# Minibinder designs against an AraC effector-binding domain

The target was an AraC effector-binding domain-containing protein from Micrococcales, possibly a single domain of it.

Target sequence: MTSIEVQEKGLPALRLAVRTVTVPDQPAVAGVVGPLFDEVADGIGADAAAAGTPVALYDMNEDGVEVTAGFTIEGEPGEGCELLELPTVPRALSAVHHGTMAGIGESWRALHTAVLEHGLVPDWPCREVYLVSDSEDQQDWVTELQQPVQEEPLH

Starting binder, 82 residues: SFGFLDILAKNDLKMKIMVAFKLLLKRDPKSKEVQSYHKKVVDIVFDDDATEEEMKELLEELKELAEKRNPEVAKIIEKLVN

Computed backbone of the complex, before any changes:
Amino acid sequence: MTSIEVQEKGLPALRLAVRTVTVPDQPAVAGVVGPLFDEVADGIGADAAAAGTPVALYDMNEDGVEVTAGFTIEGEPGEGCELLELPTVPRALSAVHHGTMAGIGESWRALHTAVLEHGLVPDWPCREVYLVSDSEDQQDWVTELQQPVQEEPLH
Amino acid sequence: SFGFLDILAKNDLKMKIMVAFKLLLKRDPKSKEVQSYHKKVVDIVFDDDATEEEMKELLEELKELAEKRNPEVAKIIEKLVN
Repeated sequence: MTSIEVQEKGLPALRLAVRTVTVPDQPAVAGVVGPLFDEVADGIGADAAAAGTPVALYDMNEDGVEVTAGFTIEGEPGEGCELLELPTVPRALSAVHHGTMAGIGESWRALHTAVLEHGLVPDWPCREVYLVSDSEDQQDWVTELQQPVQEEPLH
Repeated sequence: SFGFLDILAKNDLKMKIMVAFKLLLKRDPKSKEVQSYHKKVVDIVFDDDATEEEMKELLEELKELAEKRNPEVAKIIEKLVN
């Protein structure tokens, strides 16, 4: 059952400290995103309490799925990390997923179904913004899913 | 498991379908013919019950579409399907 509320909105510009990898096939998937976030957190350094919101980006290229993990930052990205400045996105569909990552696939399906139902065309990268993820109990997690779309609908 | 990546990575064919569709759409973003595949891509990629045969059939359809509309993308898809 997916009674998730889907909202249409623009996405703000973001300034991120990140690391990026391309995952070429299924065996390379396991344990990719967690270590990327860990590497970036280490690069930001001892002032991790000033680290911003965790964000994951997903895109695709001829070599596979491009995974970017990082944190919003005010200053410099630190050693071993890259600065990524994302522009505003004029139009996206978003949904807020409450709870474990085990159910997040259904939330992504609902979001992509909404893109189709609105007659919209997807764009990339899509985003996962981890609004609440500091608890060991994932039931308390809150994740915003963001699917950019082209400015002009199909109709 | 982690979010969107985990959906695509459960089956190599789902990743290949998404790559193929995105490349076609990026090269020809206003093509109604390319856009018309969006529903089938979503239905197959996000369906845990999609069969290997259904996924291979869709990937072949996307390859044929690329051969018609963008030969460079068709070569990339050919490499993906091996």

The site spanned helices, strands and loops. The binder's N-terminus and first helix lay among the target's Val33, Tyr58, Trp108 and Tyr130. Its second helix crossed Asp59, Met60 and Trp124, and its third followed the target helix bearing Arg109, His112 and Leu116.

Nothing here was measured: all structures and effects are predictions. Each design made swaps in the best binder so far, called the parent, and was compared with it.

## Design 1: F2W+A9G+K22M

The binder's Phe2 touched the target's Val33 and Tyr130, and Ala9 its Val29. Lys22 formed a salt bridge with target Asp59, hydrogen-bonded to Met60's backbone and lay against Trp124. The predicted effect on binding was neutral, and the parent stayed.

Trp2 added target Phe37 and Trp141, while Gly9 lost contact. Met22 kept the nonpolar contacts, and binder Lys26 took over the salt bridge. Gains and losses may have cancelled.

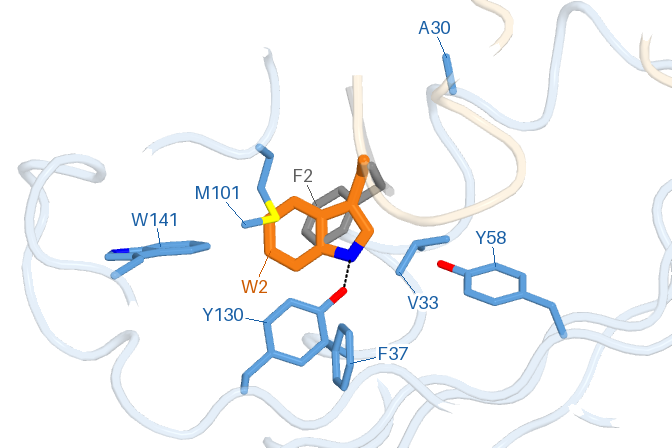
F2W near target Val33, Phe37, Tyr130 and Trp141, with the old side chain gray, the new one orange and target residues blue. The close-ups each come from a single predicted structure, whose polar contacts are dashed; the text counts only contacts that most of the models share.

## Design 2: A9L+K22E+L80E

The binder's Ala9 met target Val29, Lys22 paired with Asp59, and Leu80 grazed Glu62. The model suggested lower affinity than before.

Leu9 reached target Val23 and Val32, and Glu80 made no lasting contact. Glu22 hydrogen-bonded to target Trp124 but sat near Asp59. Repulsion between the acids was a plausible, unisolated cause.

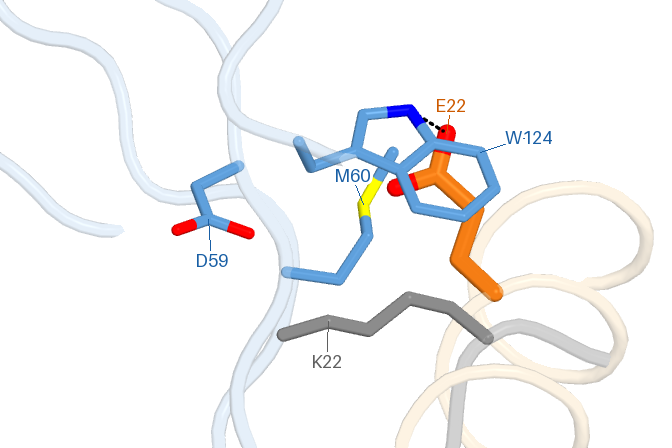
K22E beside target Asp59, Met60 and Trp124.

## Design 3: F4R+Q35Y+V42T

The binder's Phe4 nestled among target Tyr58, Trp108 and Cys126, with a backbone hydrogen bond to Glu128. Gln35 touched target Val121 and Leu154, and Val42 touched His112 and Leu116. The predicted outcome was a loss of affinity.

The binder shifted, and Arg4 lay against target Ala30 and Met101 instead. Tyr35 gained contacts, while Thr42 lost His112. Vacating the aromatic pocket probably contributed.

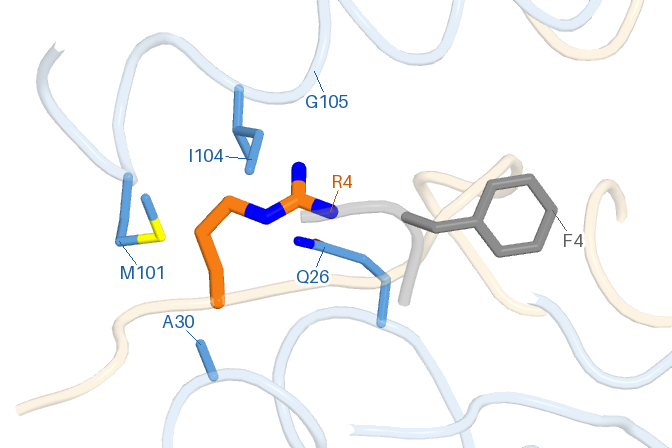
F4R near target Ala30, Met101 and Ile104, with the old binder laid onto the new pose.

## Design 4: A9G

The binder's Ala9 rested its methyl group on target Val29. Evaluated for predicted binding, the swap was neutral, and it was not kept.

Gly9 only skimmed target Gln26 and Val29, so the methyl apparently contributed little.

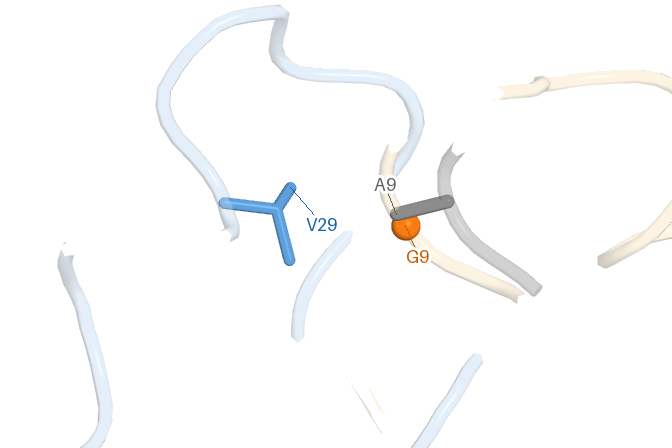
A9G beside target Val29.

## Design 5: K10R

The binder's Lys10 made glancing contact with target Gln26. The model suggested that the swap left affinity lower.

Arg10 was just as peripheral, though binder Ile7 lost target Trp108. The contacts offered no clear explanation.

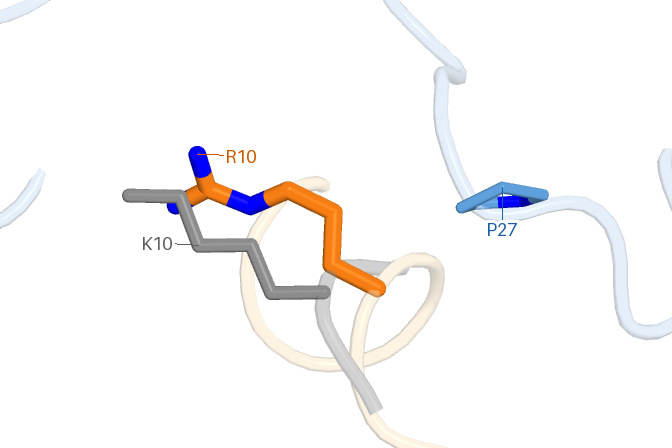
K10R near target Pro27.

## Design 6: F4W+K32A+F46L

The binder's Phe4 occupied its aromatic pocket, and Lys32 lay away from the target. Phe46 rested against target Trp108, Arg109 and His112. The prediction was a large loss of affinity.

The binder moved, and Ala32 remained out of contact. Trp4 gained target His112 but lost Tyr58 and the Glu128 bond, while Leu46 retained only Arg109. Disturbing both rings around Trp108 probably did the damage.

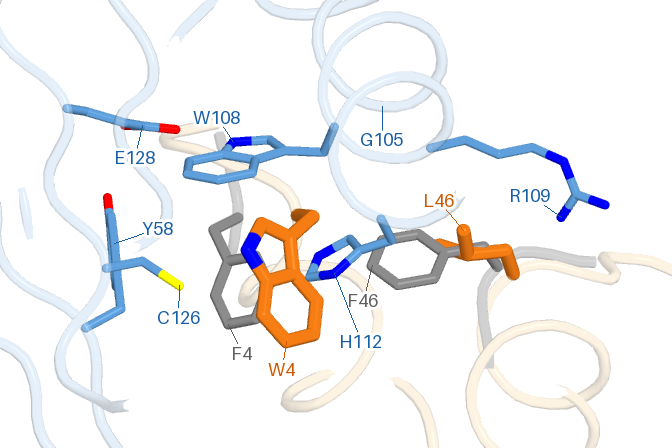
F4W+F46L with target Tyr58, Trp108, Arg109 and His112.

## Design 7: I7E+Q35R+I76V

The binder's Ile7 covered target Gly105 and Trp108, Gln35 met Val121 and Leu154, and Ile76 touched Glu62. The call on predicted binding was unfavorable.

Glu7 only brushed target Gly105. Arg35 traded Leu154 for a hydrogen bond to Gly119's backbone, and Val76 kept Glu62. Putting a charge on a nonpolar patch at position 7 may have been the cost.

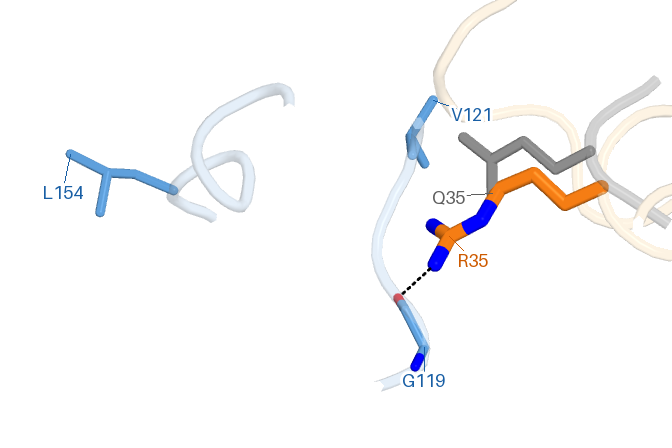
Q35R with target Gly119, Val121 and Leu154.

## Design 8: F4V+L5T+K39V

Beside the binder's Phe4 in its pocket, Leu5 contacted target Val29, Tyr58, Val65 and Val67. Binder Lys39 lay on target Leu116. Modelled affinity ended up far lower.

Val4 lost target Tyr58 and Cys126, Thr5 lost Val67, and Val39 hardly reached Leu116. The shorter side chains probably left hydrophobic surfaces underfilled.

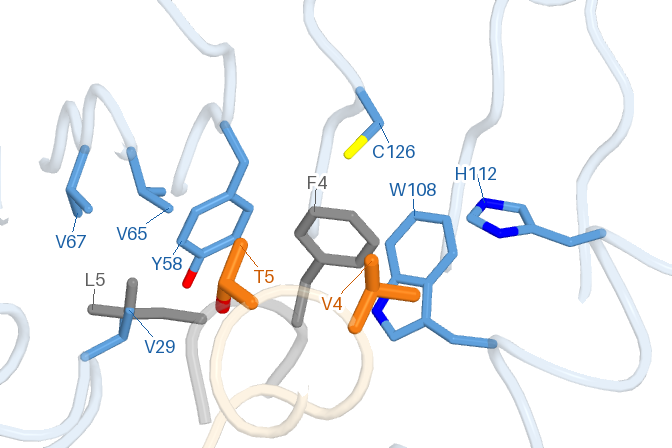
F4V+L5T among target Tyr58, Val65, Val67, Trp108 and Cys126.

## Design 9: F2Y+V19I+K22W

The binder's Phe2 touched target Val33 and Tyr130, Val19 touched Met60, and Lys22 paired with Asp59. The predicted outcome was essentially no change, so the parent stayed.

Tyr2 added target Gly34, Phe37 and Trp141, and Ile19 added Gly64 and Val65. Trp22 stayed on Met60 and Trp124 without lysine's polar bonds, a loss that the extra packing may have offset.

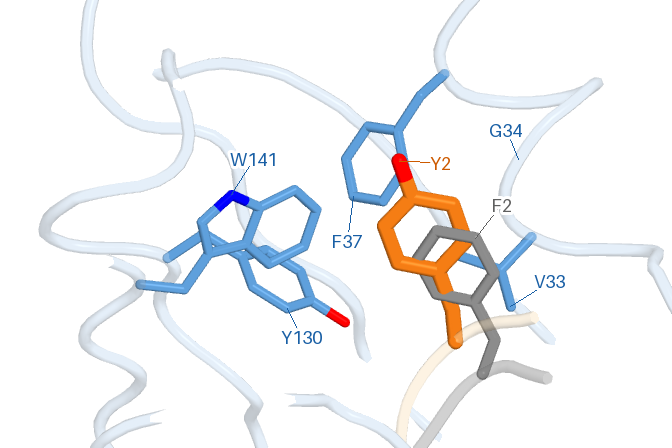
F2Y among target Val33, Gly34, Phe37, Tyr130 and Trp141.

## Design 10: S1D+F4W+A9D

The binder's Ser1 grazed target Met101, Phe4 sat among Tyr58, Trp108 and Cys126, and Ala9 met Val29. The predicted effect on binding was unfavorable.

Asp1 remained marginal, and Asp9 left target Val29. Trp4 kept phenylalanine's contacts and added Met60, so the contacts did not single out a cause. Added negative charge may have suited this acidic target poorly.

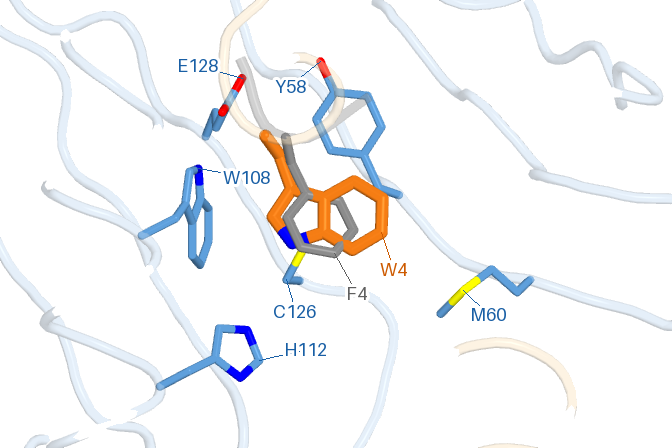
F4W with target Tyr58, Met60, Trp108, Cys126 and Glu128.

## Design 11: F2W+A9T+V19F

The binder's Phe2 lay on target Val33 and Tyr130, Ala9 on Val29, and Val19 on Met60. The model suggested higher affinity, and this design became the parent.

Trp2 added target Met101 and Trp141 and hydrogen-bonded to Tyr58, Glu128 and Tyr130. Thr9 met Val65, and Phe19 extended across Met60, Asn61 and Glu62, though binder Phe4 lost its backbone bond. The larger rings probably covered more surface, but this design could not apportion credit.

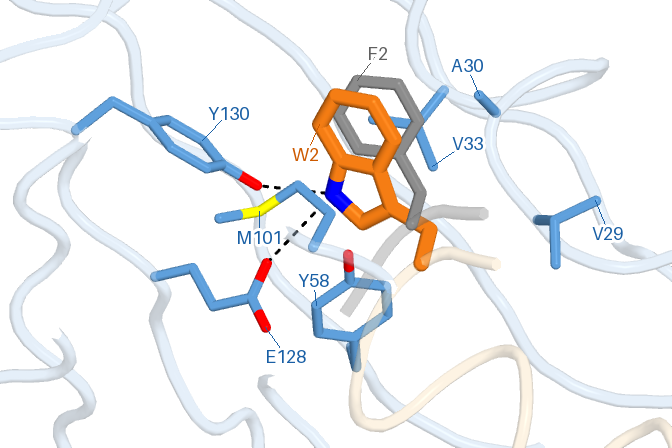
F2W with target Val33, Tyr58, Met101, Glu128 and Tyr130.

## Design 12: F46R

The binder's Phe46 lay against target Trp108, Arg109 and His112, its backbone hydrogen-bonded to Arg109. The predicted outcome was a large loss of affinity.

The variant could not be placed reliably, so its contacts were unknown. Arginine presumably gave up the ring's packing and brought positive charge toward target Arg109.

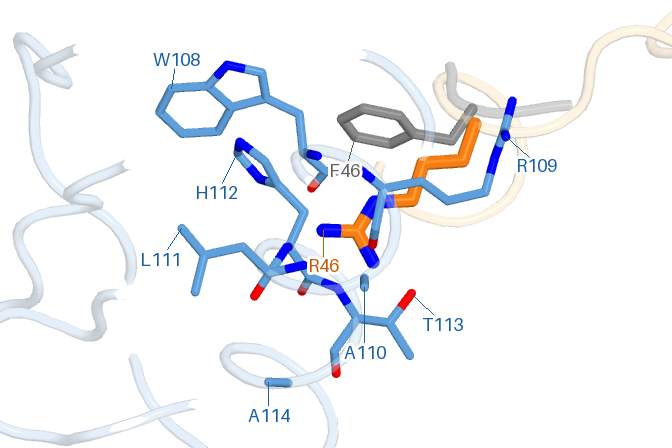
F46R near target Trp108, Arg109 and His112, with the variant laid onto the parent's pose.

## Design 13: K22E

The binder's Lys22 bonded to target Asp59 and Met60's backbone while lying along Trp124. The call on predicted binding was strongly unfavorable.

Glu22 kept only nonpolar contacts, and the binder shifted, despite its Lys26 pairing with target Asp59. Methionine and tryptophan had been tolerated here alongside other swaps, so negative charge probably mattered beyond the missing salt bridge.

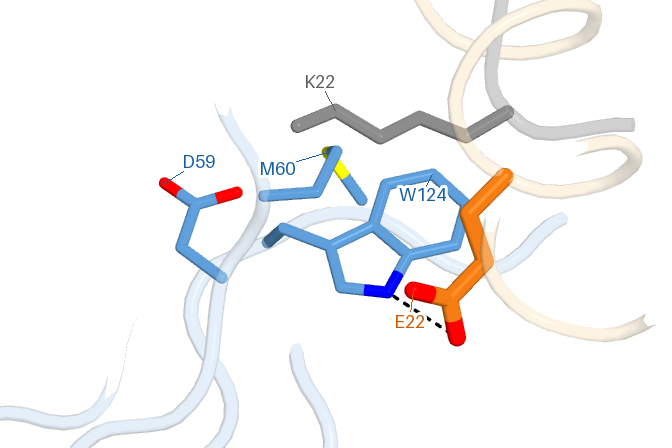
K22E next to target Asp59, Met60 and Trp124.

## Design 14: M15Y

The binder's Met15 touched target Met60, Gly64 and Val65. The model suggested that the swap raised affinity, and it was carried into the parent.

Tyr15 kept those contacts and hydrogen-bonded to the backbone of target Asn61, Glu62 and Gly64. Tyrosine likely suited this turn because its ring preserved the packing while its hydroxyl reached exposed backbone groups.

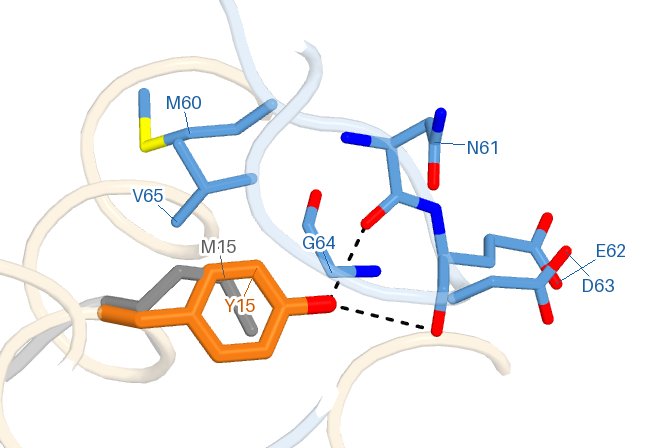
M15Y against the target segment from Met60 to Val65.

## Design 15: F19I

The binder's Phe19 spanned target Met60, Asn61 and Glu62. The prediction was a steep loss of affinity.

Ile19 touched Met60 and Gly64 but missed Asn61 and Glu62, and binder Leu8 and Thr9 lost target Val65. Hydrophobicity alone seemed insufficient without the ring's reach.

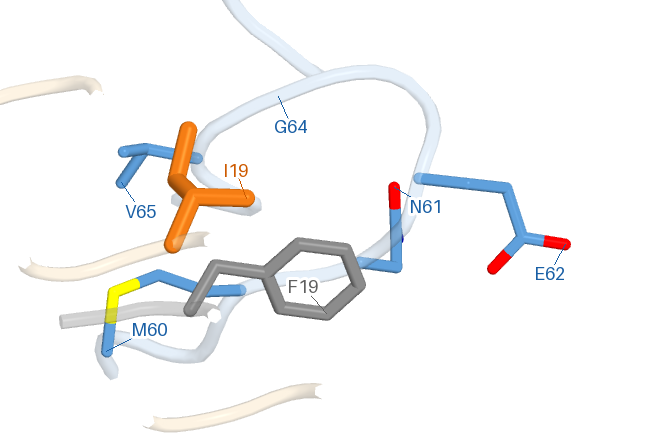
F19I with target Met60, Asn61, Glu62 and Gly64.

## Design 16: F19Q

The binder's Phe19 again covered target Met60 through Glu62. The predicted effect on binding was strongly unfavorable.

Gln19 kept Met60 and hydrogen-bonded to Asn61's backbone, but binder Tyr15 lost its bond to target Glu62. A polar contact apparently could not replace the broad ring, which may also have positioned Tyr15.

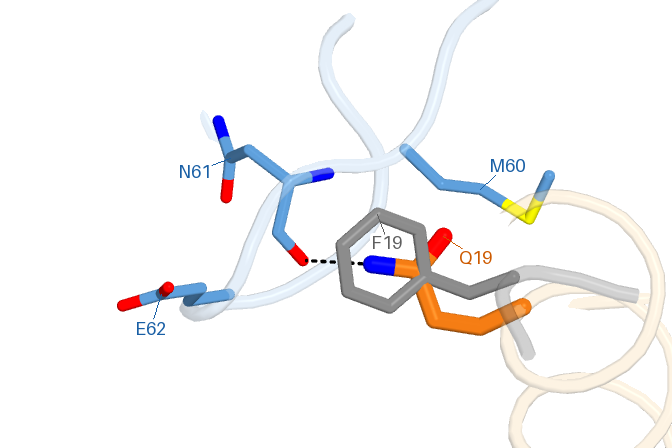
F19Q with target Met60, Asn61 and Glu62.

## Design 17: L80H

The binder's Leu80 only brushed target Glu62. The model put the variant's affinity far below the parent's.

His80 lay against Glu62 and hydrogen-bonded to its backbone, while binder Tyr15 lost its own bond there. Histidine may have competed for the turn or unsettled the binder's fold; the contacts did not establish which.

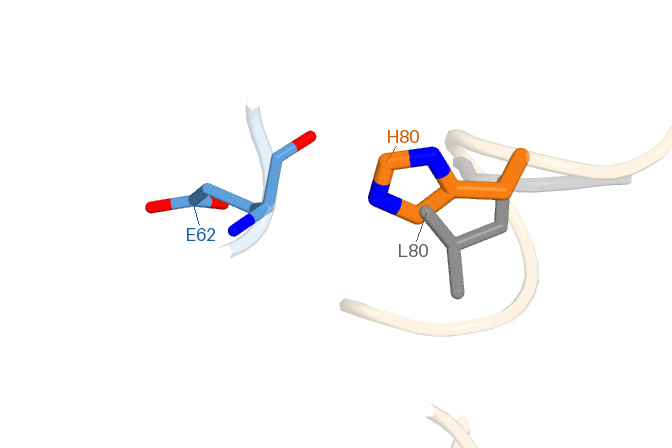
L80H beside target Glu62.

## Design 18: L5Y+L8Q+I76E

The binder's Leu5 touched target Val23, Val65 and Val67, Leu8 touched Met60 and Val65, and Ile76 met Glu62. The predicted outcome was a large loss of affinity.

Tyr5 moved to target Tyr58 and Trp108, while Gln8 and Glu76 lost contact. Binder Trp2 also lost its bond to target Tyr130. Abandoning the valine patch probably loosened the first helix.

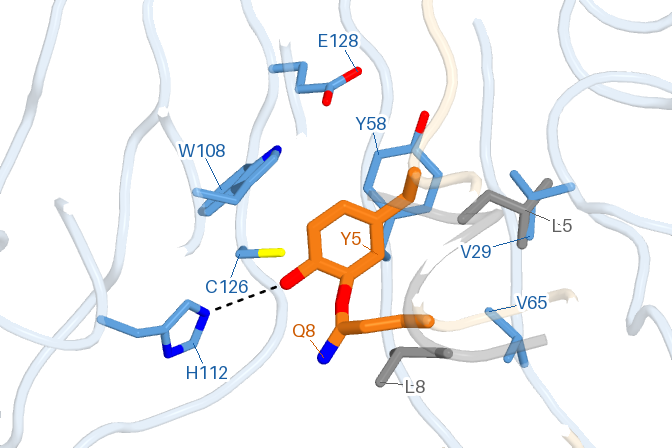
L5Y+L8Q near target Tyr58, Val65 and Trp108.

## Design 19: G3L+V42I+I76T

The binder's Gly3 made a backbone-to-backbone hydrogen bond with target Met101, Val42 touched His112, and Ile76 met Glu62. The call on predicted binding was strongly unfavorable.

Leu3 lay against target Gly105 without that bond, Ile42 scarcely reached His112, and Thr76 kept Glu62. Binder Trp2 lost target Trp141 and its Tyr130 bond, suggesting that bulk at position 3 displaced the N-terminus.

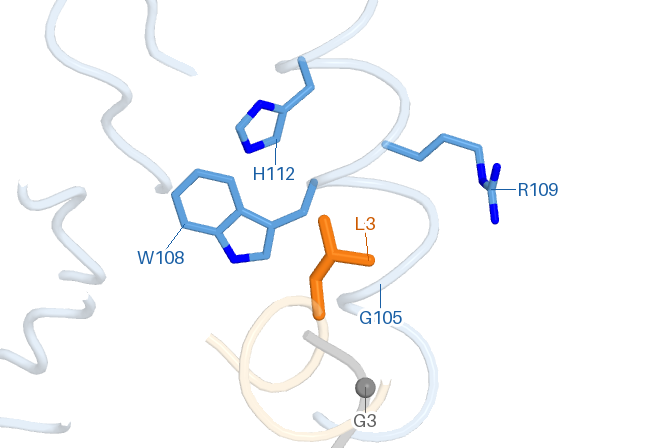
G3L near target Gly105 and Trp108, with the old binder laid onto the new pose.

## The resulting binder

Design 14 was the best overall, carrying F2W+A9T+M15Y+V19F. Its interface was modelled with confidence, and its predicted binding was far better than the starting binder's.

Final sequence: SWGFLDILTKNDLKYKIMFAFKLLLKRDPKSKEVQSYHKKVVDIVFDDDATEEEMKELLEELKELAEKRNPEVAKIIEKLVN

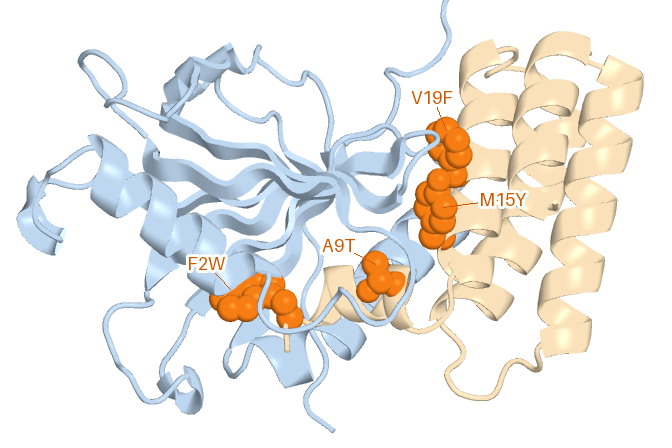
The final complex, with the target pale blue, the binder pale orange and the side chains that differ from the start as orange spheres.

## What this target wants from a binder

The predictions favored aromatic cover of the target's Met60–Val65 turn. Single swaps supported binder Tyr15, with its backbone-binding hydroxyl, and Phe19, which neither isoleucine nor glutamine could replace. They also supported Phe46 against target Trp108, Arg109 and His112, and Lys22 beside target Asp59.

At the binder's N-terminus, the favored arrangement was Trp2 by target Tyr130, a compact Gly3, Phe4 between target Tyr58 and Trp108, and aliphatic side chains at 5, 7 and 8. That evidence was less certain because it came from combined swaps. Position 9 tolerated small residues.

The predictions argued against an acid at binder position 22, arginine at 46 or 10, and histidine at 80. They also disfavored designs that thinned the first helix's hydrophobic face. New hydrogen bonds appeared useful when the surrounding contacts survived, as with Tyr15, but did not compensate when neighbors lost their hold.